Engineer: This site on the Arsenicicoccus STAS domain-containing protein mixes small nonpolar side chains and exposed backbone with charged residues. How does an antibody Fv cover the greasy parts without leaving polar groups unpaired?

The target sequence is: MTVQLTHSVADDERLVLHARGALDIAETPRLAQAIDHIVAAGGRRLALDLTDLEFIDSTAIDAVVPRVRALRQLGGDLVVVASAERIVRPFVVSGTDRVLAIVGSLADADPRTELERARHRRRTGRQPAGPSADRAVRRKAS

The starting Fv is: VH: QVQLQQSGAELVRPGTSVKISCKASGYTLISSWIGWVKQRPGHGLEWIGDINLKFGPTNYNEKFKGKATLTADTSSSTAYMQLSSLTSEDSAVYFCATLFGPLEYWGQGTTLTVSS VL: DIQMTQSSSSFSVSLGDRTTITCKASEDIIGELAWFQQKPGNAPRLLISGAKNLETGVPSRFSGSGSGKDYTLSITSLQTEDVATYYCQQGDSVLITFGGGTKLEIK

Analyst: The structures and binding effects here are computed, not measured, and may be mistaken. Numbering is sequential along each chain rather than by an antibody scheme.

At the start, heavy Ile30 forms a backbone hydrogen bond with target Ile102, and heavy Phe100 rests on target Arg98 through Ala101. Heavy Ser31, Trp33 and Asn52 hydrogen-bond to target Asp97, while heavy Asp50 and light Glu32 form salt bridges with target Arg98 and Arg69, respectively. Each variant is compared with the parent sequence, the best design up to that point.

Engineer: What does light G31Q do in CDR-L1?

Analyst: It is predicted to be tolerated, with no gain. The pose shifts, but neither glycine nor the longer glutamine holds a lasting contact with the target. The parent sequence stays.

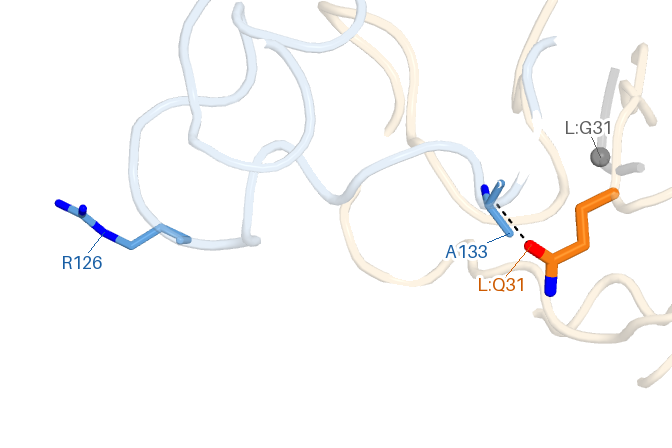
Light G31Q is shown with the old residue in gray, the new side chain in orange, and target Arg126 and Ala133 in blue. Throughout, dashed lines are the polar contacts of just the one model drawn; the text goes by what most predictions agree on, which may be fewer bonds.

Engineer: What about heavy I30V/L99Q with light S93E?

Analyst: This variant is expected to be a stronger binder and becomes the parent sequence. In CDR-H1, the smaller heavy Val30 keeps the backbone bond to target Ile102 and the packing on Ile102 and Val103, while exchanging Gly104 for Val88. Heavy Gln99 only grazes target Arg98, against which leucine packs, and light Glu93 loses serine's faint touch there.

As the pose shifts, heavy Asn52 and Pro57 leave target Val92, and light Glu32 loses its salt bridge. Valine may fit its nonpolar patch better, but no substitution can be credited alone.

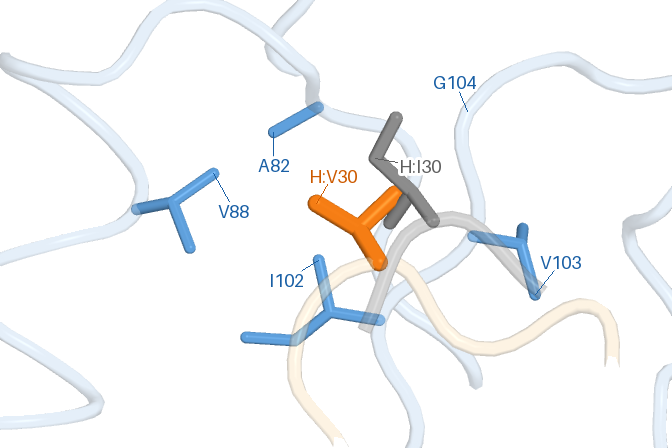
Heavy I30V is shown with target Ala82, Val88, Ile102, Val103 and Gly104.

Engineer: How does heavy F100V fare in CDR-H3?

Analyst: It is predicted to be severely damaging and is dropped. The phenylalanine lies along target Arg98, Val99, Leu100 and Ala101, whereas the valine variant cannot be placed reliably on the target. I infer that this stretch suits the particular shape of a flat, nonpolar phenyl ring.

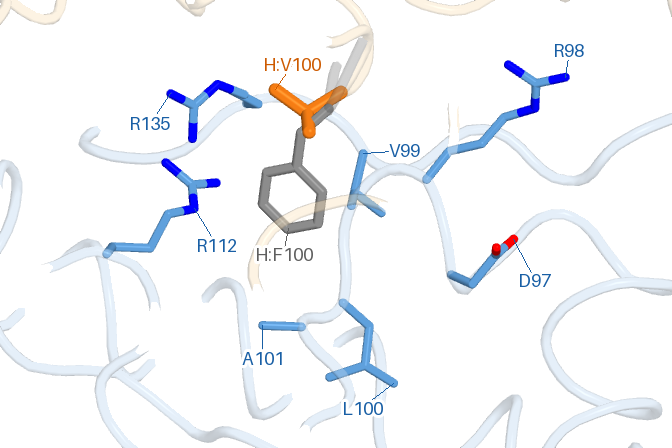
Heavy F100V is laid onto the parent sequence's pose, with target residues including Asp97 through Ala101.

Engineer: And heavy V30T/W33R with light D92Y?

Analyst: That combination is predicted to bind far more weakly, so it is not kept. In the parent sequence, heavy Val30 sits on nonpolar target residues, heavy Trp33 hydrogen-bonds to target Asp97 and leans on Arg98, and light Asp92 has no stable partner. The variant yields no dependable pose. An arginine beside target Arg98 could be repelled, though this variant does not isolate that effect.

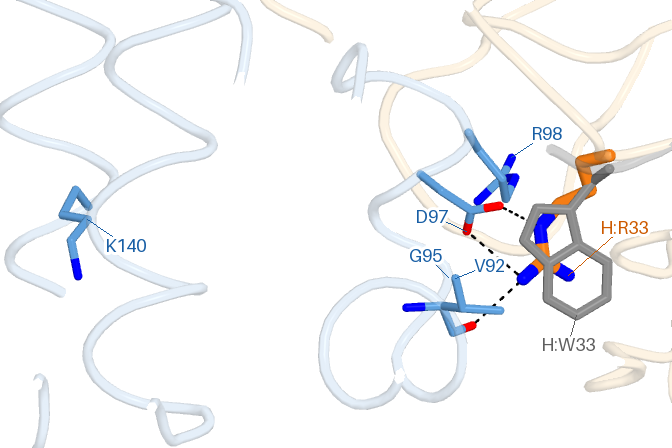
Heavy W33R is shown with target Val92, Gly95, Asp97, Arg98 and Lys140.

Engineer: What happens with heavy F100W and light E55Y?

Analyst: The variant is expected to be a much weaker binder, and the parent sequence stands. It replaces both the phenyl ring on target Arg98 through Ala101 and a CDR-L2 glutamate paired with target Arg135. Its placement is too uncertain to describe new contacts. The bulkier indole, the lost charge or both could be responsible.

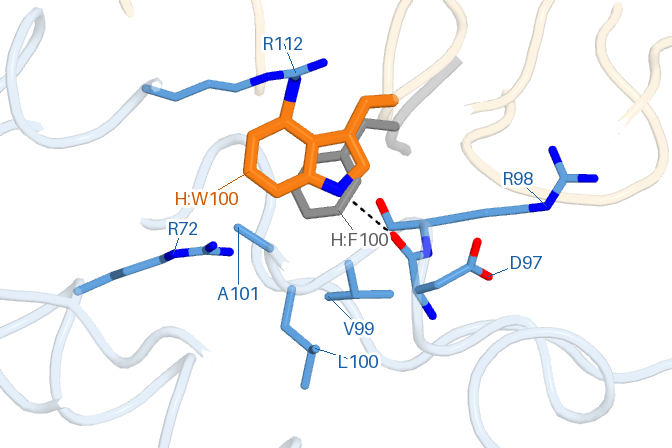
Heavy F100W is shown with target Arg72, Asp97 through Ala101, and Arg112.

Engineer: How about heavy F100Y with light E32M?

Analyst: This pair is predicted to be highly damaging and is discarded. No trustworthy pose emerges. Light Glu32 has no persistent contact in this parent sequence, so suspicion falls on the hydroxyl added to the ring of heavy Phe100. Valine, tryptophan and tyrosine together suggest a specific fit for phenylalanine, although only valine appears on its own.

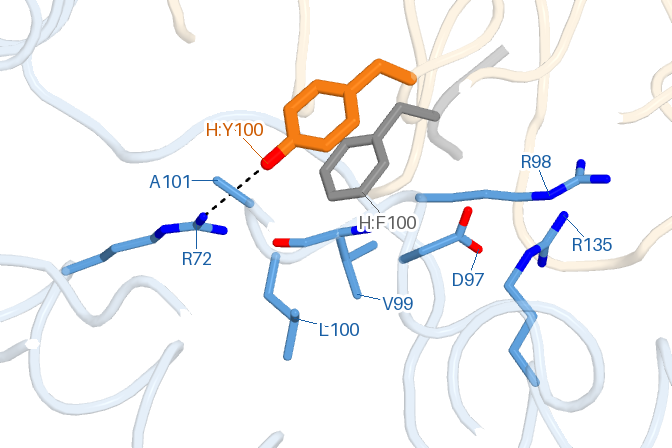
Heavy F100Y is shown with target Arg72, Asp97 through Ala101, and Arg135.

Engineer: What does light I30L change?

Analyst: Predicted binding is about the same, and isoleucine stays. It has no regular target contact, while leucine, in a shifted pose, just brushes target Ala129, Asp134 and Arg138. Such glancing contacts probably bury too little surface to matter.

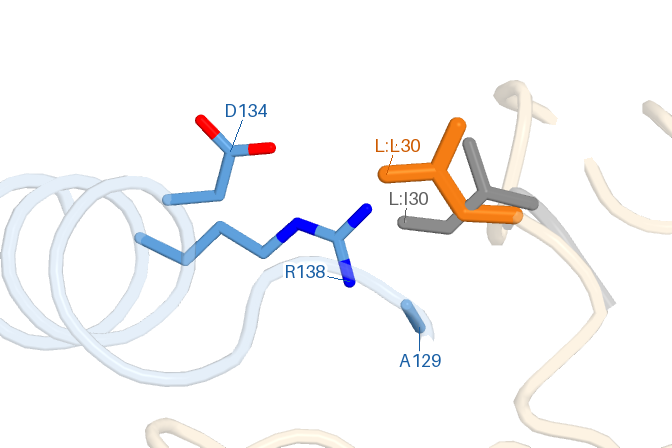
Light I30L is shown with target Ala129, Asp134 and Arg138, with the old binder laid onto the new pose.

Engineer: What about heavy S31D with light E32S?

Analyst: The variant is predicted to bind much more weakly and is set aside. Heavy Ser31 packs against target Asp97 and hydrogen-bonds to it, while light Glu32 has no settled partner. With no reliable pose for the variant, the cause is an inference: aspartate would put negative charge beside target Asp97 in place of a hydrogen-bond donor. The light substitution may also contribute.

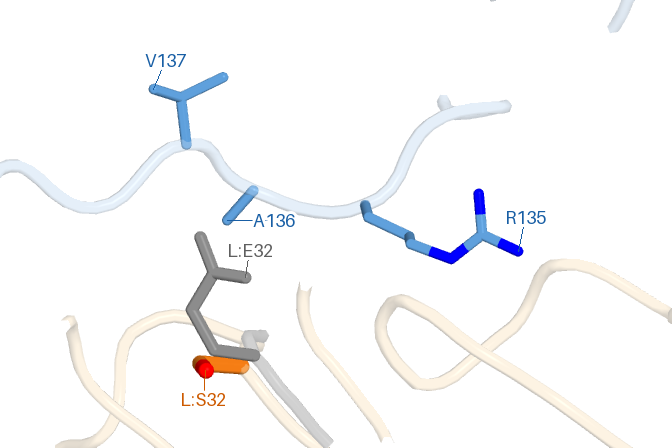
Light E32S is laid onto the parent sequence's pose, with target Arg135, Ala136 and Val137.

Engineer: How does heavy T28V/E104W compare?

Analyst: It is predicted to be advantageous, and both substitutions carry forward. Heavy Thr28 skims target Ile102 through Gly104 and Asp108, and heavy Glu104 in CDR-H3 forms a salt bridge with target Arg135. Neither replacement makes a steady contact, and the Fv adopts a different pose. The local contacts do not explain the gain.

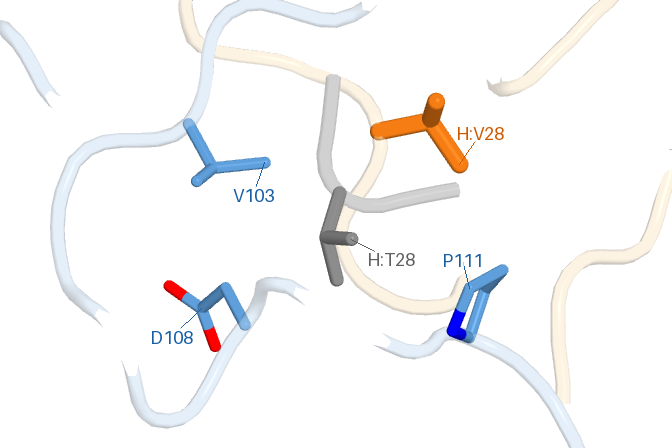
Heavy T28V is shown with target Val103, Asp108 and Pro111.

Engineer: What comes of heavy Y105Q with light T56I/E93L?

Analyst: This is expected to be a weaker binder, so the parent sequence holds. Heavy Gln105 loses tyrosine's slight contact with target Pro111. Light position 56 moves from target Arg119 to Glu116, and light Leu93 packs against target Thr96, Arg98 and Val99, where glutamate has no firm contact. The pose shifts too, so the cause is unclear, but added packing evidently does not ensure a better prediction.

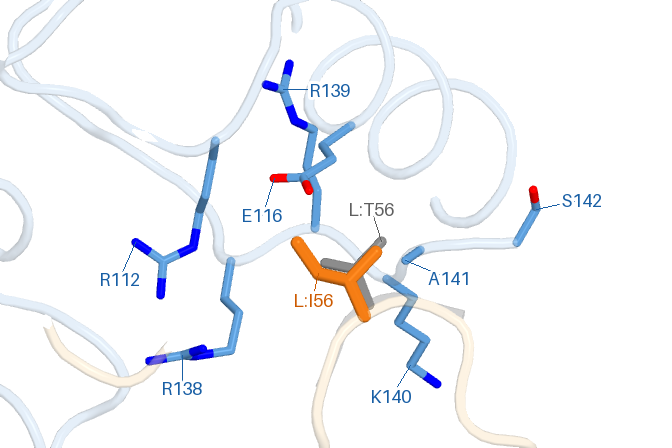
Light T56I is shown with target Arg112, Glu116 and Arg138 through Ser142.

Engineer: And light E32Y/T56A?

Analyst: The pair is predicted to be damaging and is not retained. In the current parent sequence, light Glu32 again forms a salt bridge with target Arg69. In a shifted pose, tyrosine lies against target Arg69 and Gln73 but offers no charge. Light Ala56 also gives up threonine's packing on target Arg119. Either loss could matter.

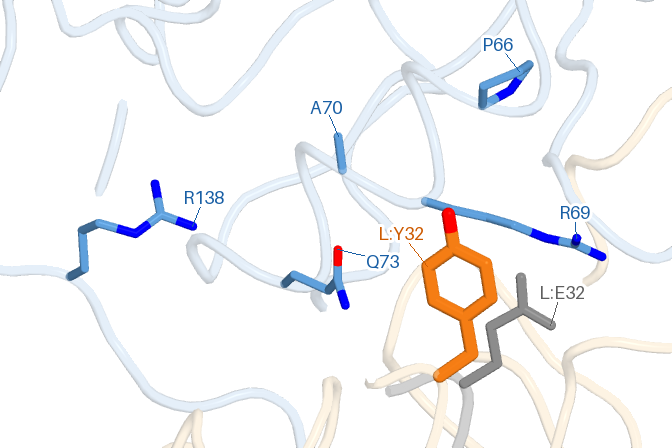
Light E32Y is shown with target Pro66, Arg69, Ala70, Gln73 and Arg138.

Engineer: What does light V94D do in CDR-L3?

Analyst: This variant is predicted to bind more tightly and becomes the parent sequence. Valine's backbone hydrogen bond to target Arg98 disappears, and aspartate has no lasting contact of its own. Elsewhere, the backbone of light Ile30 gains a hydrogen bond to target Gln73, light Asn53 bonds to the backbone of target Gly75, and light Glu93 pairs with target Arg69. The benefit appears indirect, perhaps through how the light loops settle against this basic surface.

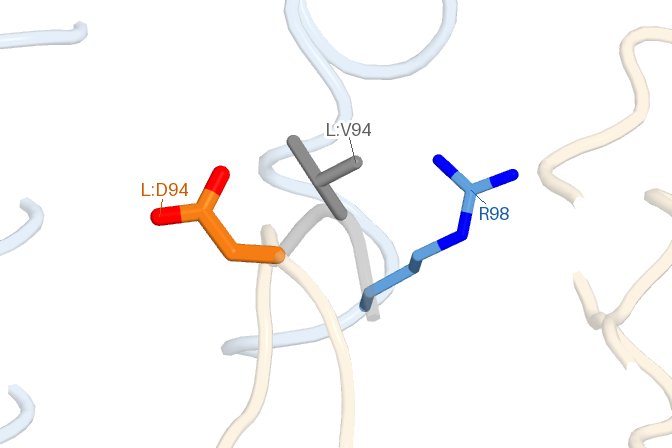
Light V94D is shown with target Arg98.

Engineer: How about light D92Y/L95S?

Analyst: It is predicted to be tolerated without improvement, leaving the parent sequence unchanged. Light Asp92 forms a salt bridge with target Arg69 and touches Val99, whereas tyrosine makes a backbone hydrogen bond to Arg69. Light position 95 has no steady contact either way.

The contacts gained with light V94D vanish, but light Gly31, Gly50 and Lys52 now engage target Gln73. These changes may roughly cancel.

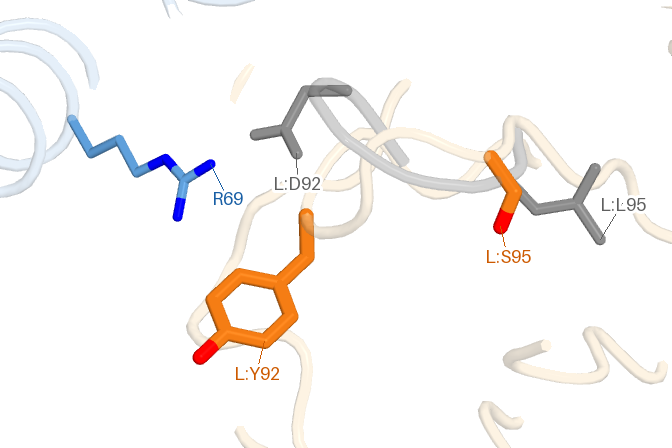
Light D92Y/L95S is shown with target Arg69, with the old binder laid onto the new pose.

Engineer: What about heavy V30T by itself?

Analyst: It is predicted to bind more weakly, so valine stays. Threonine keeps valine's contacts, adds packing on target Ala82 and Ser83, and hydrogen-bonds to the backbone of target Ala82, Val103 and Gly104. Meanwhile, light Asp92 loses its salt bridge with target Arg69. That loss may matter, or the new bonds may not repay the cost of stripping water from a hydroxyl in a largely nonpolar patch.

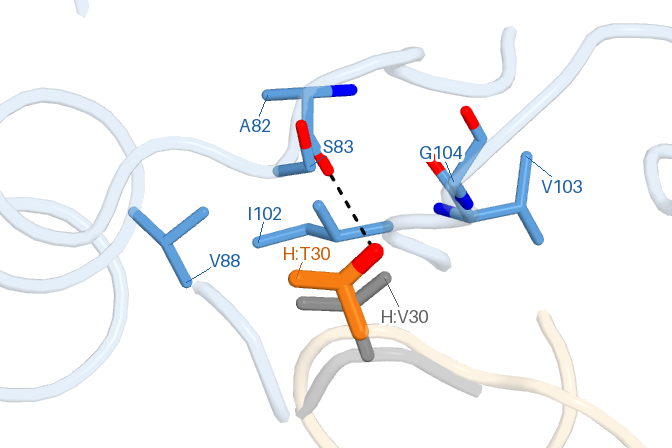
Heavy V30T is shown with target Ala82, Ser83, Val88 and Ile102 through Gly104.

Engineer: Which design is best overall?

Analyst: The one carrying heavy T28V/I30V/L99Q/E104W and light S93E/V94D. It is expected to be a much stronger binder than the start, with moderate confidence in its modelled interface.

Its sequence is: VH: QVQLQQSGAELVRPGTSVKISCKASGYVLVSSWIGWVKQRPGHGLEWIGDINLKFGPTNYNEKFKGKATLTADTSSSTAYMQLSSLTSEDSAVYFCATQFGPLWYWGQGTTLTVSS VL: DIQMTQSSSSFSVSLGDRTTITCKASEDIIGELAWFQQKPGNAPRLLISGAKNLETGVPSRFSGSGSGKDYTLSITSLQTEDVATYYCQQGDEDLITFGGGTKLEIK

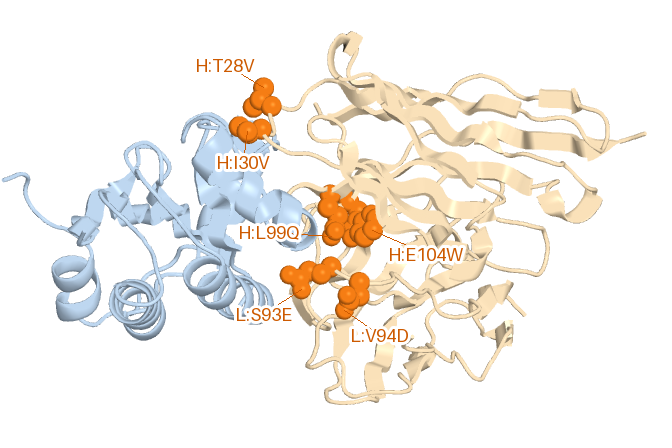
The final complex shows the target in pale blue and the binder in pale orange, with side chains that differ from the start as orange spheres.

Engineer: What does this target want from a binder?

Analyst: The predictions favor a small nonpolar valine at heavy position 30, against target Val88, Ile102 and Val103, with its backbone bonded to Ile102. They favor phenylalanine at heavy 100, which ends up on target Ala101, Val103, Ala109 and Pro111. Nearby, neutral heavy Ser31 and Asn52 hydrogen-bond to target Asp97, heavy Trp33 and Asp50 meet target Arg98 with a ring and a negative charge, and heavy Phe55 covers target Val88 and Val92. Heavy positions 50, 52 and 55 are never varied, so their roles rest on the modelled structure alone.

On the light chain, the favored design surrounds target Arg69 with acidic Glu32, Asp92 and Glu93, although Asp92 appears replaceable.

The predictions disfavor replacing heavy Phe100 or putting threonine at heavy 30. Less certainly, because the evidence comes from combined substitutions, they argue against removing the charge of light Glu32, or placing an acid beside target Asp97 or a base beside target Arg98.